Sequence changes in a minibinder against a DUF2513 domain-containing protein

The target was a DUF2513 domain-containing protein.

Target sequence: MVFQPNEDYNKMVMLYIRDNLTYRSSGKPIIIKPRHIWSCNKNCDYLLICLTVEYLCIKGLLIRQRNDVSPKATNIIGISEIGFEYIDLIENSSIWDKVKTGFSVDKFLSFINTGLSIAEIITKLSL

Starting binder sequence: DAAYYQRLAERLFREIGDPAPQWDEVSRRAKAVREDGSAGPDERKAMRLLQYHHQELLLDRAARQ

Folding the sequences together gives this model.
Amino acid sequence: MVFQPNEDYNKMVMLYIRDNLTYRSSGKPIIIKPRHIWSCNKNCDYLLICLTVEYLCIKGLLIRQRNDVSPKATNIIGISEIGFEYIDLIENSSIWDKVKTGFSVDKFLSFINTGLSIAEIITKLSL
Amino acid sequence: DAAYYQRLAERLFREIGDPAPQWDEVSRRAKAVREDGSAGPDERKAMRLLQYHHQELLLDRAARQ
């Protein structure tokens, strides 16, 4: 199977983790796994959820406990600073309907790597 | 200004009043800011920075045990 990034899966995964992330008082994370995401999104393909989580970790939006595990065994422990910025952008309803067909995580990262602010990214995406 | 957002996030963190706040309390405050109809981009950015820095502090604490 050739994995292709799916922006609906990217959004679903990032929002689930943002809404479900928690930590013990010791700082130890309550681990989120791909099967936990799937258990709340049973209409979605489990393997695609696993591959999406792996993709988001590799792209630097999610923080995983170990890098050397299979996609099904990924232990999610946090969200990166860029991951939080991604969530803020995708929740901005003023532009989402205009840009959703052309938007991708890769395009978002290219704008960030070029040094654009979120306001500049919104402007470019709104054209 | 980056320094402005850092100072605002630090003030919000100190105003929690607990030197070791629980993640759920910080997370609830961040959610309240996100859902506040009057919250502006500055407040949202400050809460995002606070949440991220609190996460990093917690993860560092866990790693040192």

All structures and effects on binding described here were computed, and none was measured.

The first mutant combined Q55T and R61E in binder helix 3. Q55 had hydrogen-bonded to target Y23 and the I79 backbone, and R61 to the target S25 backbone. The pair was predicted to weaken binding greatly, and the starting sequence remained the working design. No reliable complex emerged. Threonine may have been too short to replace glutamine's bonds, and glutamate could not donate arginine's, but their effects were not separated.

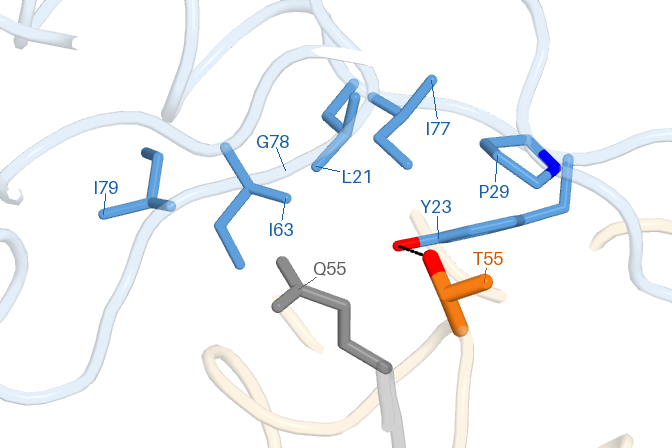
Q55T near target Y23, G78 and I79, with the old side chain gray, the new one orange and target residues blue. Each close-up shows one of several predicted models, with close polar atoms joined by dashes; the discussion ignores those that don't recur across predictions.

The next mutant carried S27K, D60E and A62E. Of these binder positions, only A62 had a steady contact, with target G27. Against the working design, predicted binding was weaker. K27 hydrogen-bonded to the backbone of target D19 and L21, E62 lay against target K28 and P29, and E60 stayed clear. However, binder Q55 lost target Y23 and binder R61 lost target S26, which may have outweighed the gains.

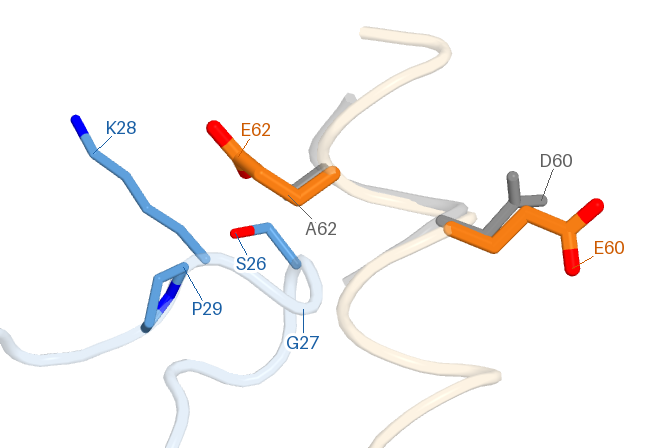
A62E and D60E, with target S26, G27, K28 and P29.

R34Y, L49F and R61M were tested together. R34, in helix 2, had rested against target R18 despite their like charges, L49 had touched target E81, and R61 had bonded to the target loop at S25. When these changes were introduced, the modelled complex was far weaker, and its geometry was uncertain. Methionine could not supply R61's hydrogen bond, although either new aromatic ring might also have interfered.

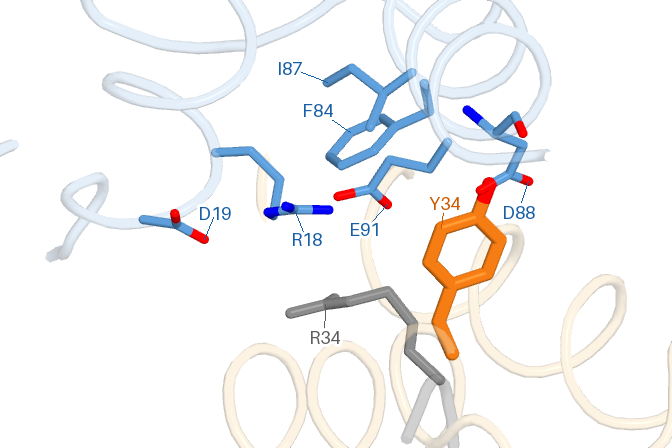
R34Y overlaid on the earlier design's pose, near target R18, D88 and E91.

Q51V and A62Y altered helix 3 residues that had touched target F84 and G27, respectively. With them, the binder was expected to hold the target more tightly, and both entered the working design. V51 kept the F84 contact, while Y62 spread over target G27, K28 and P29. Valine plausibly offered the phenyl ring a more nonpolar partner and tyrosine covered more of the loop, but neither was tested alone.

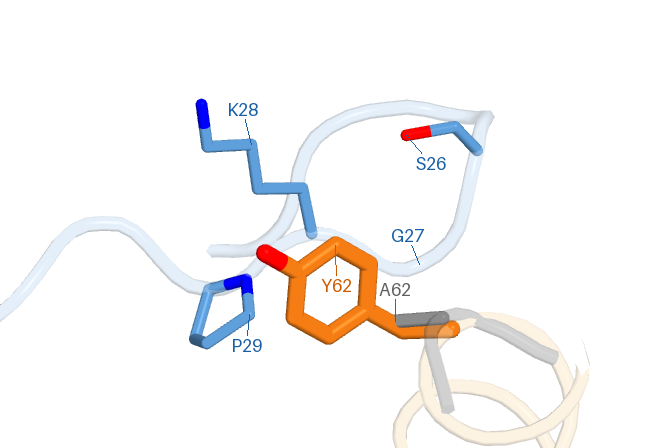
A62Y beside target S26, G27, K28 and P29.

R48F was paired with R61Q. Binder R48 had lain along target F84, E85 and D88, forming a salt bridge with D88, and R61 had contacted target S25 and S26. These changes severely undermined the predicted interaction, and the binder could not be placed reliably. Phenylalanine removed a positive charge facing an acidic helix and glutamine shortened the reach toward the loop, either of which could have mattered.

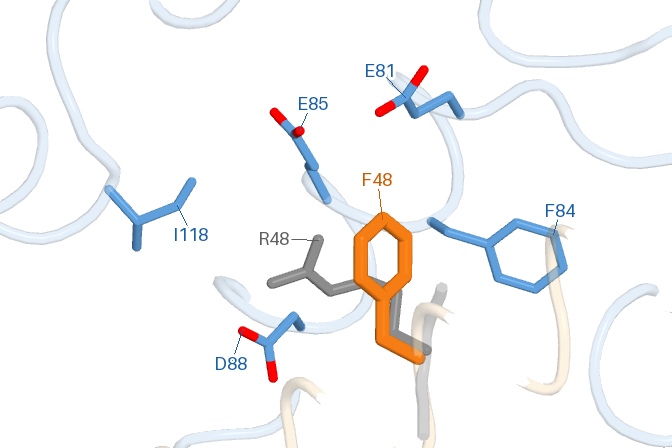
R48F near target F84, E85 and D88.

Another mutant combined D18N, E35R and Y52F. Binder D18 and E35 had no steady contacts, whereas Y52 sat against target S80, E81 and F84. The prediction was that binding stayed about the same, and the changes were not kept. N18 and R35 remained off the interface and F52 retained tyrosine's partners, suggesting that the hydroxyl was dispensable.

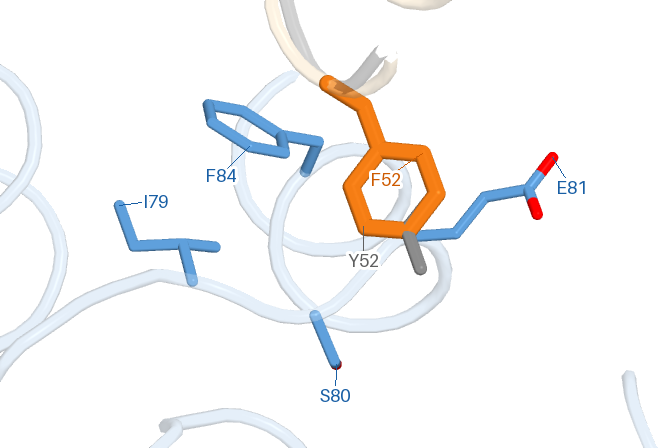
Y52F with target I79, S80, E81 and F84.

Y52N, Q55V and R61L all fell in helix 3, where the original residues had engaged target S80, E81 and F84, target Y23, G78 and I79, and target S25 and S26, respectively. Relative to the working design, computed binding was much weaker. No dependable binding mode was found, perhaps because an aromatic surface and the side-chain hydrogen bonds at 55 and 61 were removed together.

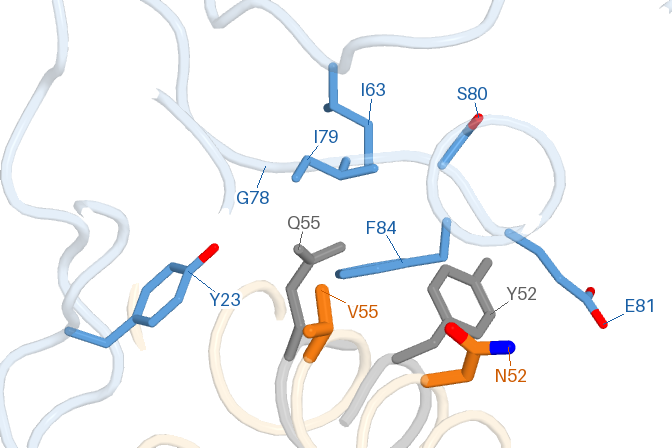
Q55V and Y52N overlaid on the earlier design's pose, near target Y23, I79, S80, E81 and F84.

L8A and A9V changed helix 1 residues with no steady target contact, and accompanied L49R, where leucine only grazed target E81. With all three in place, the modelled complex was about as tight as before, and the working design was retained. R49 formed a salt bridge with E81, while A8 and V9 stayed away from the target. The bridge may have added little, or the helix 1 changes may have offset it.

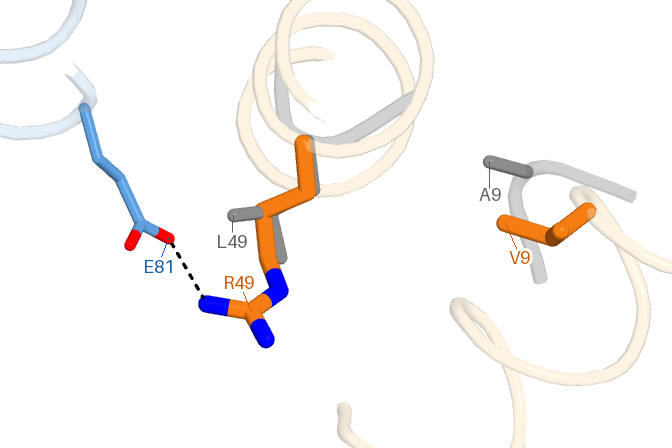
L49R and A9V, with target E81.

A3S, in helix 1, was combined with D18N, in the following loop. Neither original residue had contacted the target steadily. This binder was expected to bind much as before and was not carried forward. The new side chains also stayed off the interface, consistent with that result.

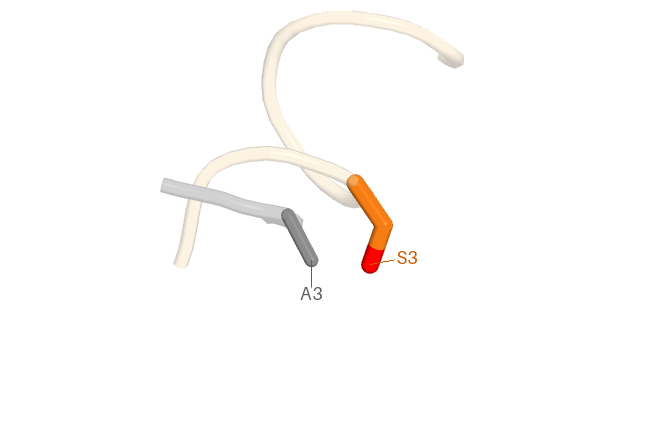
A3S, with no target residue close enough to be drawn.

D18N and Y52F were then combined with P21E in helix 2. Binder D18 and P21 had lacked steady contacts, and Y52 had touched target S80, E81 and F84. These changes reinforced the predicted interaction, and all three joined the working design. F52 kept the same partners, N18 reached target S25, and binder P19 and A63 gained target G27 and P29, respectively. Binder Q55 lost target Y23, and binder L58 lost target G27. P21E distinguished this mutant from the earlier neutral ones, yet E21 made no steady contact. It may have shifted how the binder met the loop, but it was not isolated.

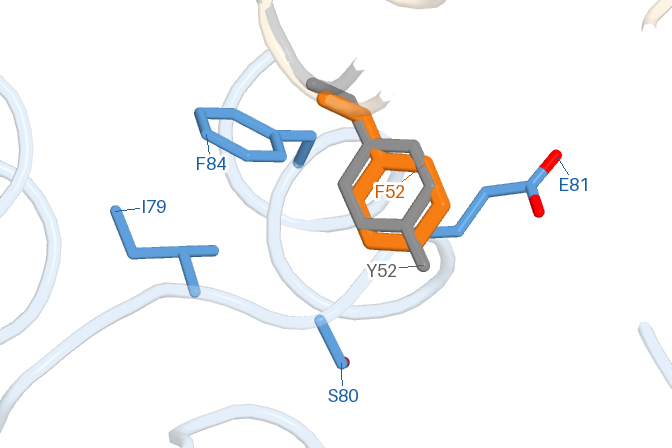
Y52F beside target S80, E81 and F84.

W23F was paired with Q55T. W23, in helix 2, had hydrogen-bonded to the target L21 backbone and lain against that loop through Y23, while Q55 still bonded to the target I79 backbone. The pair was predicted to weaken binding sharply, and no trustworthy complex was obtained. Phenylalanine lacks the indole NH and threonine lacks glutamine's reach, so both backbone bonds were probably forfeited.

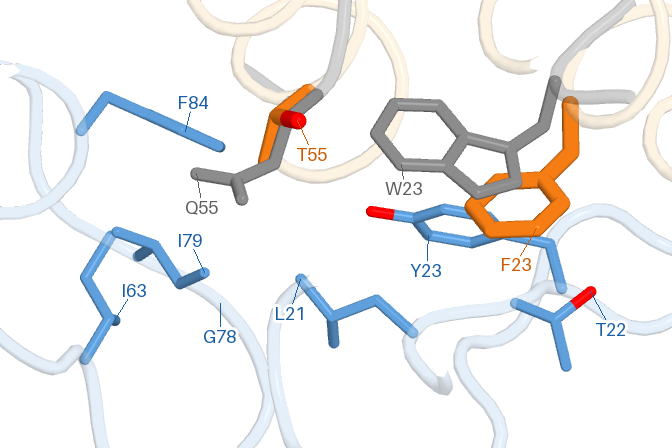
W23F and Q55T overlaid on the earlier design's pose, near target L21, T22, Y23 and I79.

V51S and L58Y replaced helix 3 residues that touched target F84 and Y23, respectively. Compared with the working design, predicted binding was far weaker, and the binder's position was unresolved. Serine offered little surface to F84 and tyrosine may have crowded the loop around Y23, though the cause could not be assigned.

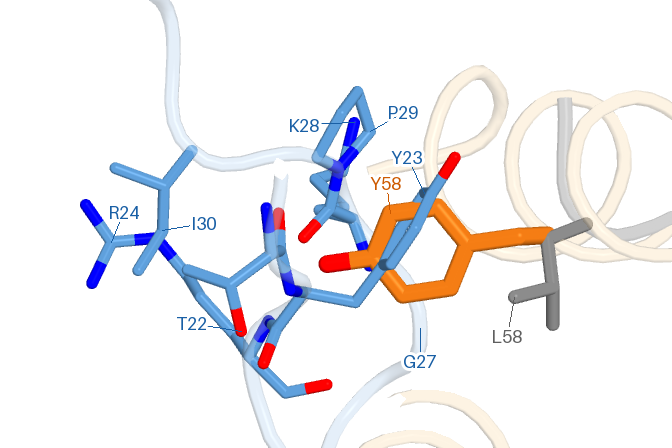
L58Y overlaid on the earlier design's pose, near target Y23, R24, G27 and P29.

P19A and F52L came next. P19, at the start of helix 2, had touched target S25 and G27, and F52 had covered target S80, E81 and F84. When both were replaced, the modelled complex was much weaker. A19 only brushed the loop, and L52 kept E81 and F84 but lost S80. Binder Y62 gained target K28 and P29, while binder A63 lost P29. The smaller side chains probably filled the interface less well.

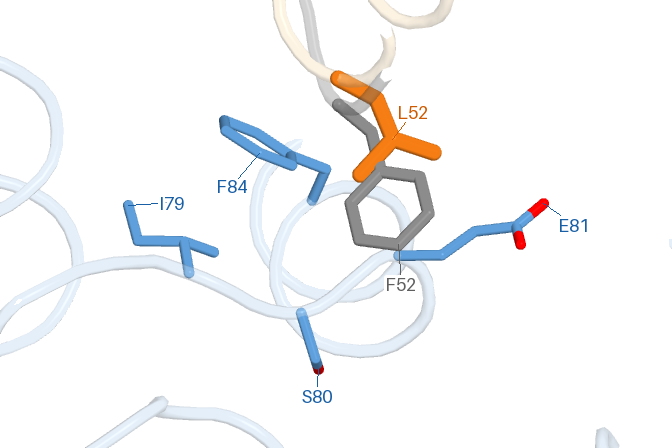
F52L with target S80, E81 and F84.

F52H was combined with L59Y, where leucine had rested on target P29 and I77. With these changes, the binder was expected to bind far less tightly. H52 lost target S80, as leucine had at that position, Y59 made only marginal contact with I77, and binder A63 left P29. Histidine may have been too small or polar, and tyrosine a poor fit for the site that L59 had filled.

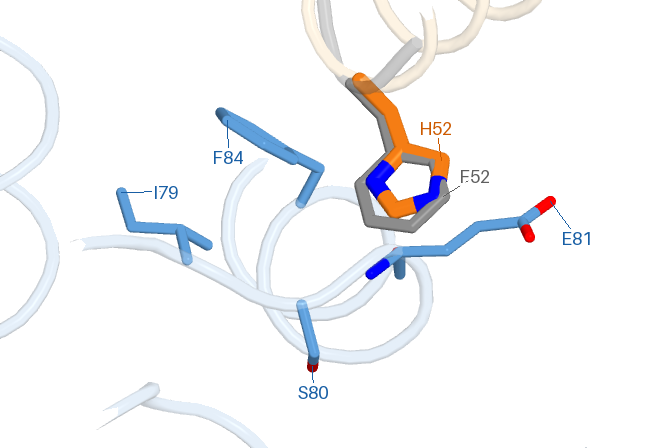
F52H with target S80, E81 and F84.

N18T, R48Y and R64Y were introduced together. N18 had touched target S25, R48 had formed the salt bridge to target D88, and R64, near the binder's C terminus, had skimmed target I63. The changes strongly undermined the computed interaction and left no credible placement. Loss of the charge at 48 was a plausible cause, although the other changes could have contributed.

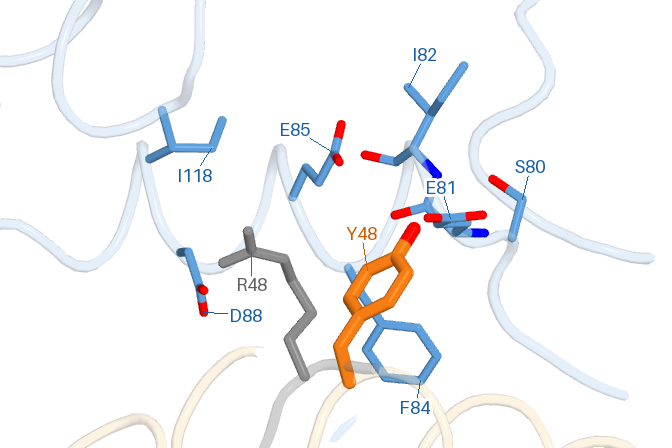
R48Y overlaid on the earlier design's pose, near target F84, E85 and D88.

R48Y was also paired with R34E. Binder R48 had bridged to target D88, and binder R34 had sat beside the like-charged target R18. The prediction was a large loss of binding. E34 formed a salt bridge with R18 but lay near the negative target E91. Y48 kept arginine's neighbours and hydrogen-bonded to target E85, without the D88 bridge. Farther along the helix, binder L59, Y62 and A63 lost target I77, G27 and P29, respectively, although Y62 gained K28 and P29. The new polar contacts apparently did not make up for these losses.

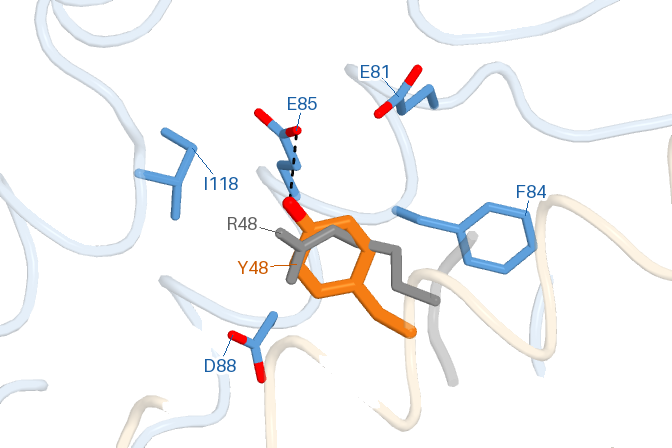
R48Y beside target F84, E85 and D88.

Q22F, in helix 2, was combined with L49R. Q22 had no steady target contact, and L49 only just reached target E81. Against the working design, predicted binding was stronger, and both changes were kept. R49 again formed a salt bridge with E81 and F22 made no steady contact, while binder N18 lost target S25 and binder L59 lost target P29. The bridge may have helped, but L49R had appeared earlier in a neutral mutant, so the contacts did not fully explain the gain.

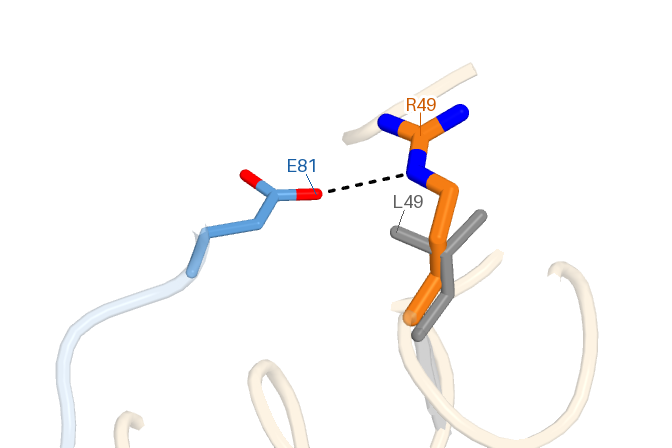
L49R beside target E81.

This mutant was the best design overall, carrying D18N, P21E, Q22F, L49R, Q51V, Y52F and A62Y. Its interface was modelled with confidence, and it was predicted to bind far better than the starting design.

Final binder sequence: DAAYYQRLAERLFREIGNPAEFWDEVSRRAKAVREDGSAGPDERKAMRRLVFHHQELLLDRYARQ

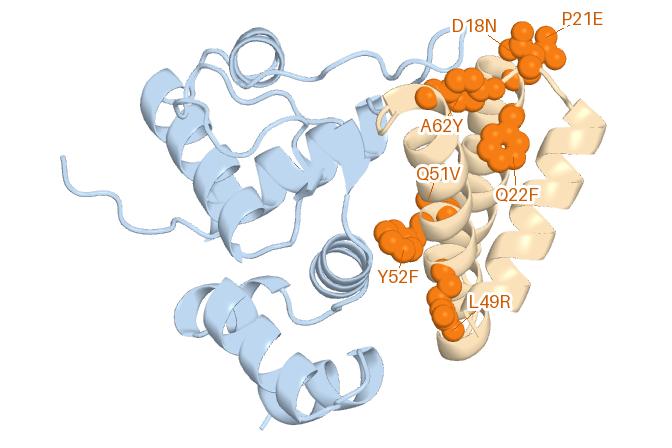
The final complex, with the target pale blue, the binder pale orange and side chains that differ from the start shown as orange spheres.

Overall, the predictions favored nonpolar cover for target F84 with positive charges facing the nearby acids. On the binder, this meant valine at 51, phenylalanine or tyrosine at 52, and arginine at 48 for target D88, with arginine at 49 for target E81 less clearly beneficial. They also favored hydrogen bonds to the target backbone, from binder W23 to L21 and from binder Q55 to I79. Leucines at 58 and 59 met target Y23 and I77, and binder P19, Y62 and A63 covered the target loop from S25 to P29.

The predictions disfavored mutants with smaller residues at binder positions 19, 23, 52 or 55, serine at 51, aromatic rings at 48, or tyrosine at 58 or 59. Every mutant replacing R34 or R61 also fared badly, although R34 faced a like charge and R61 had no steady contact in the final model. Because changes were always made in groups, these position-specific preferences remained inferences.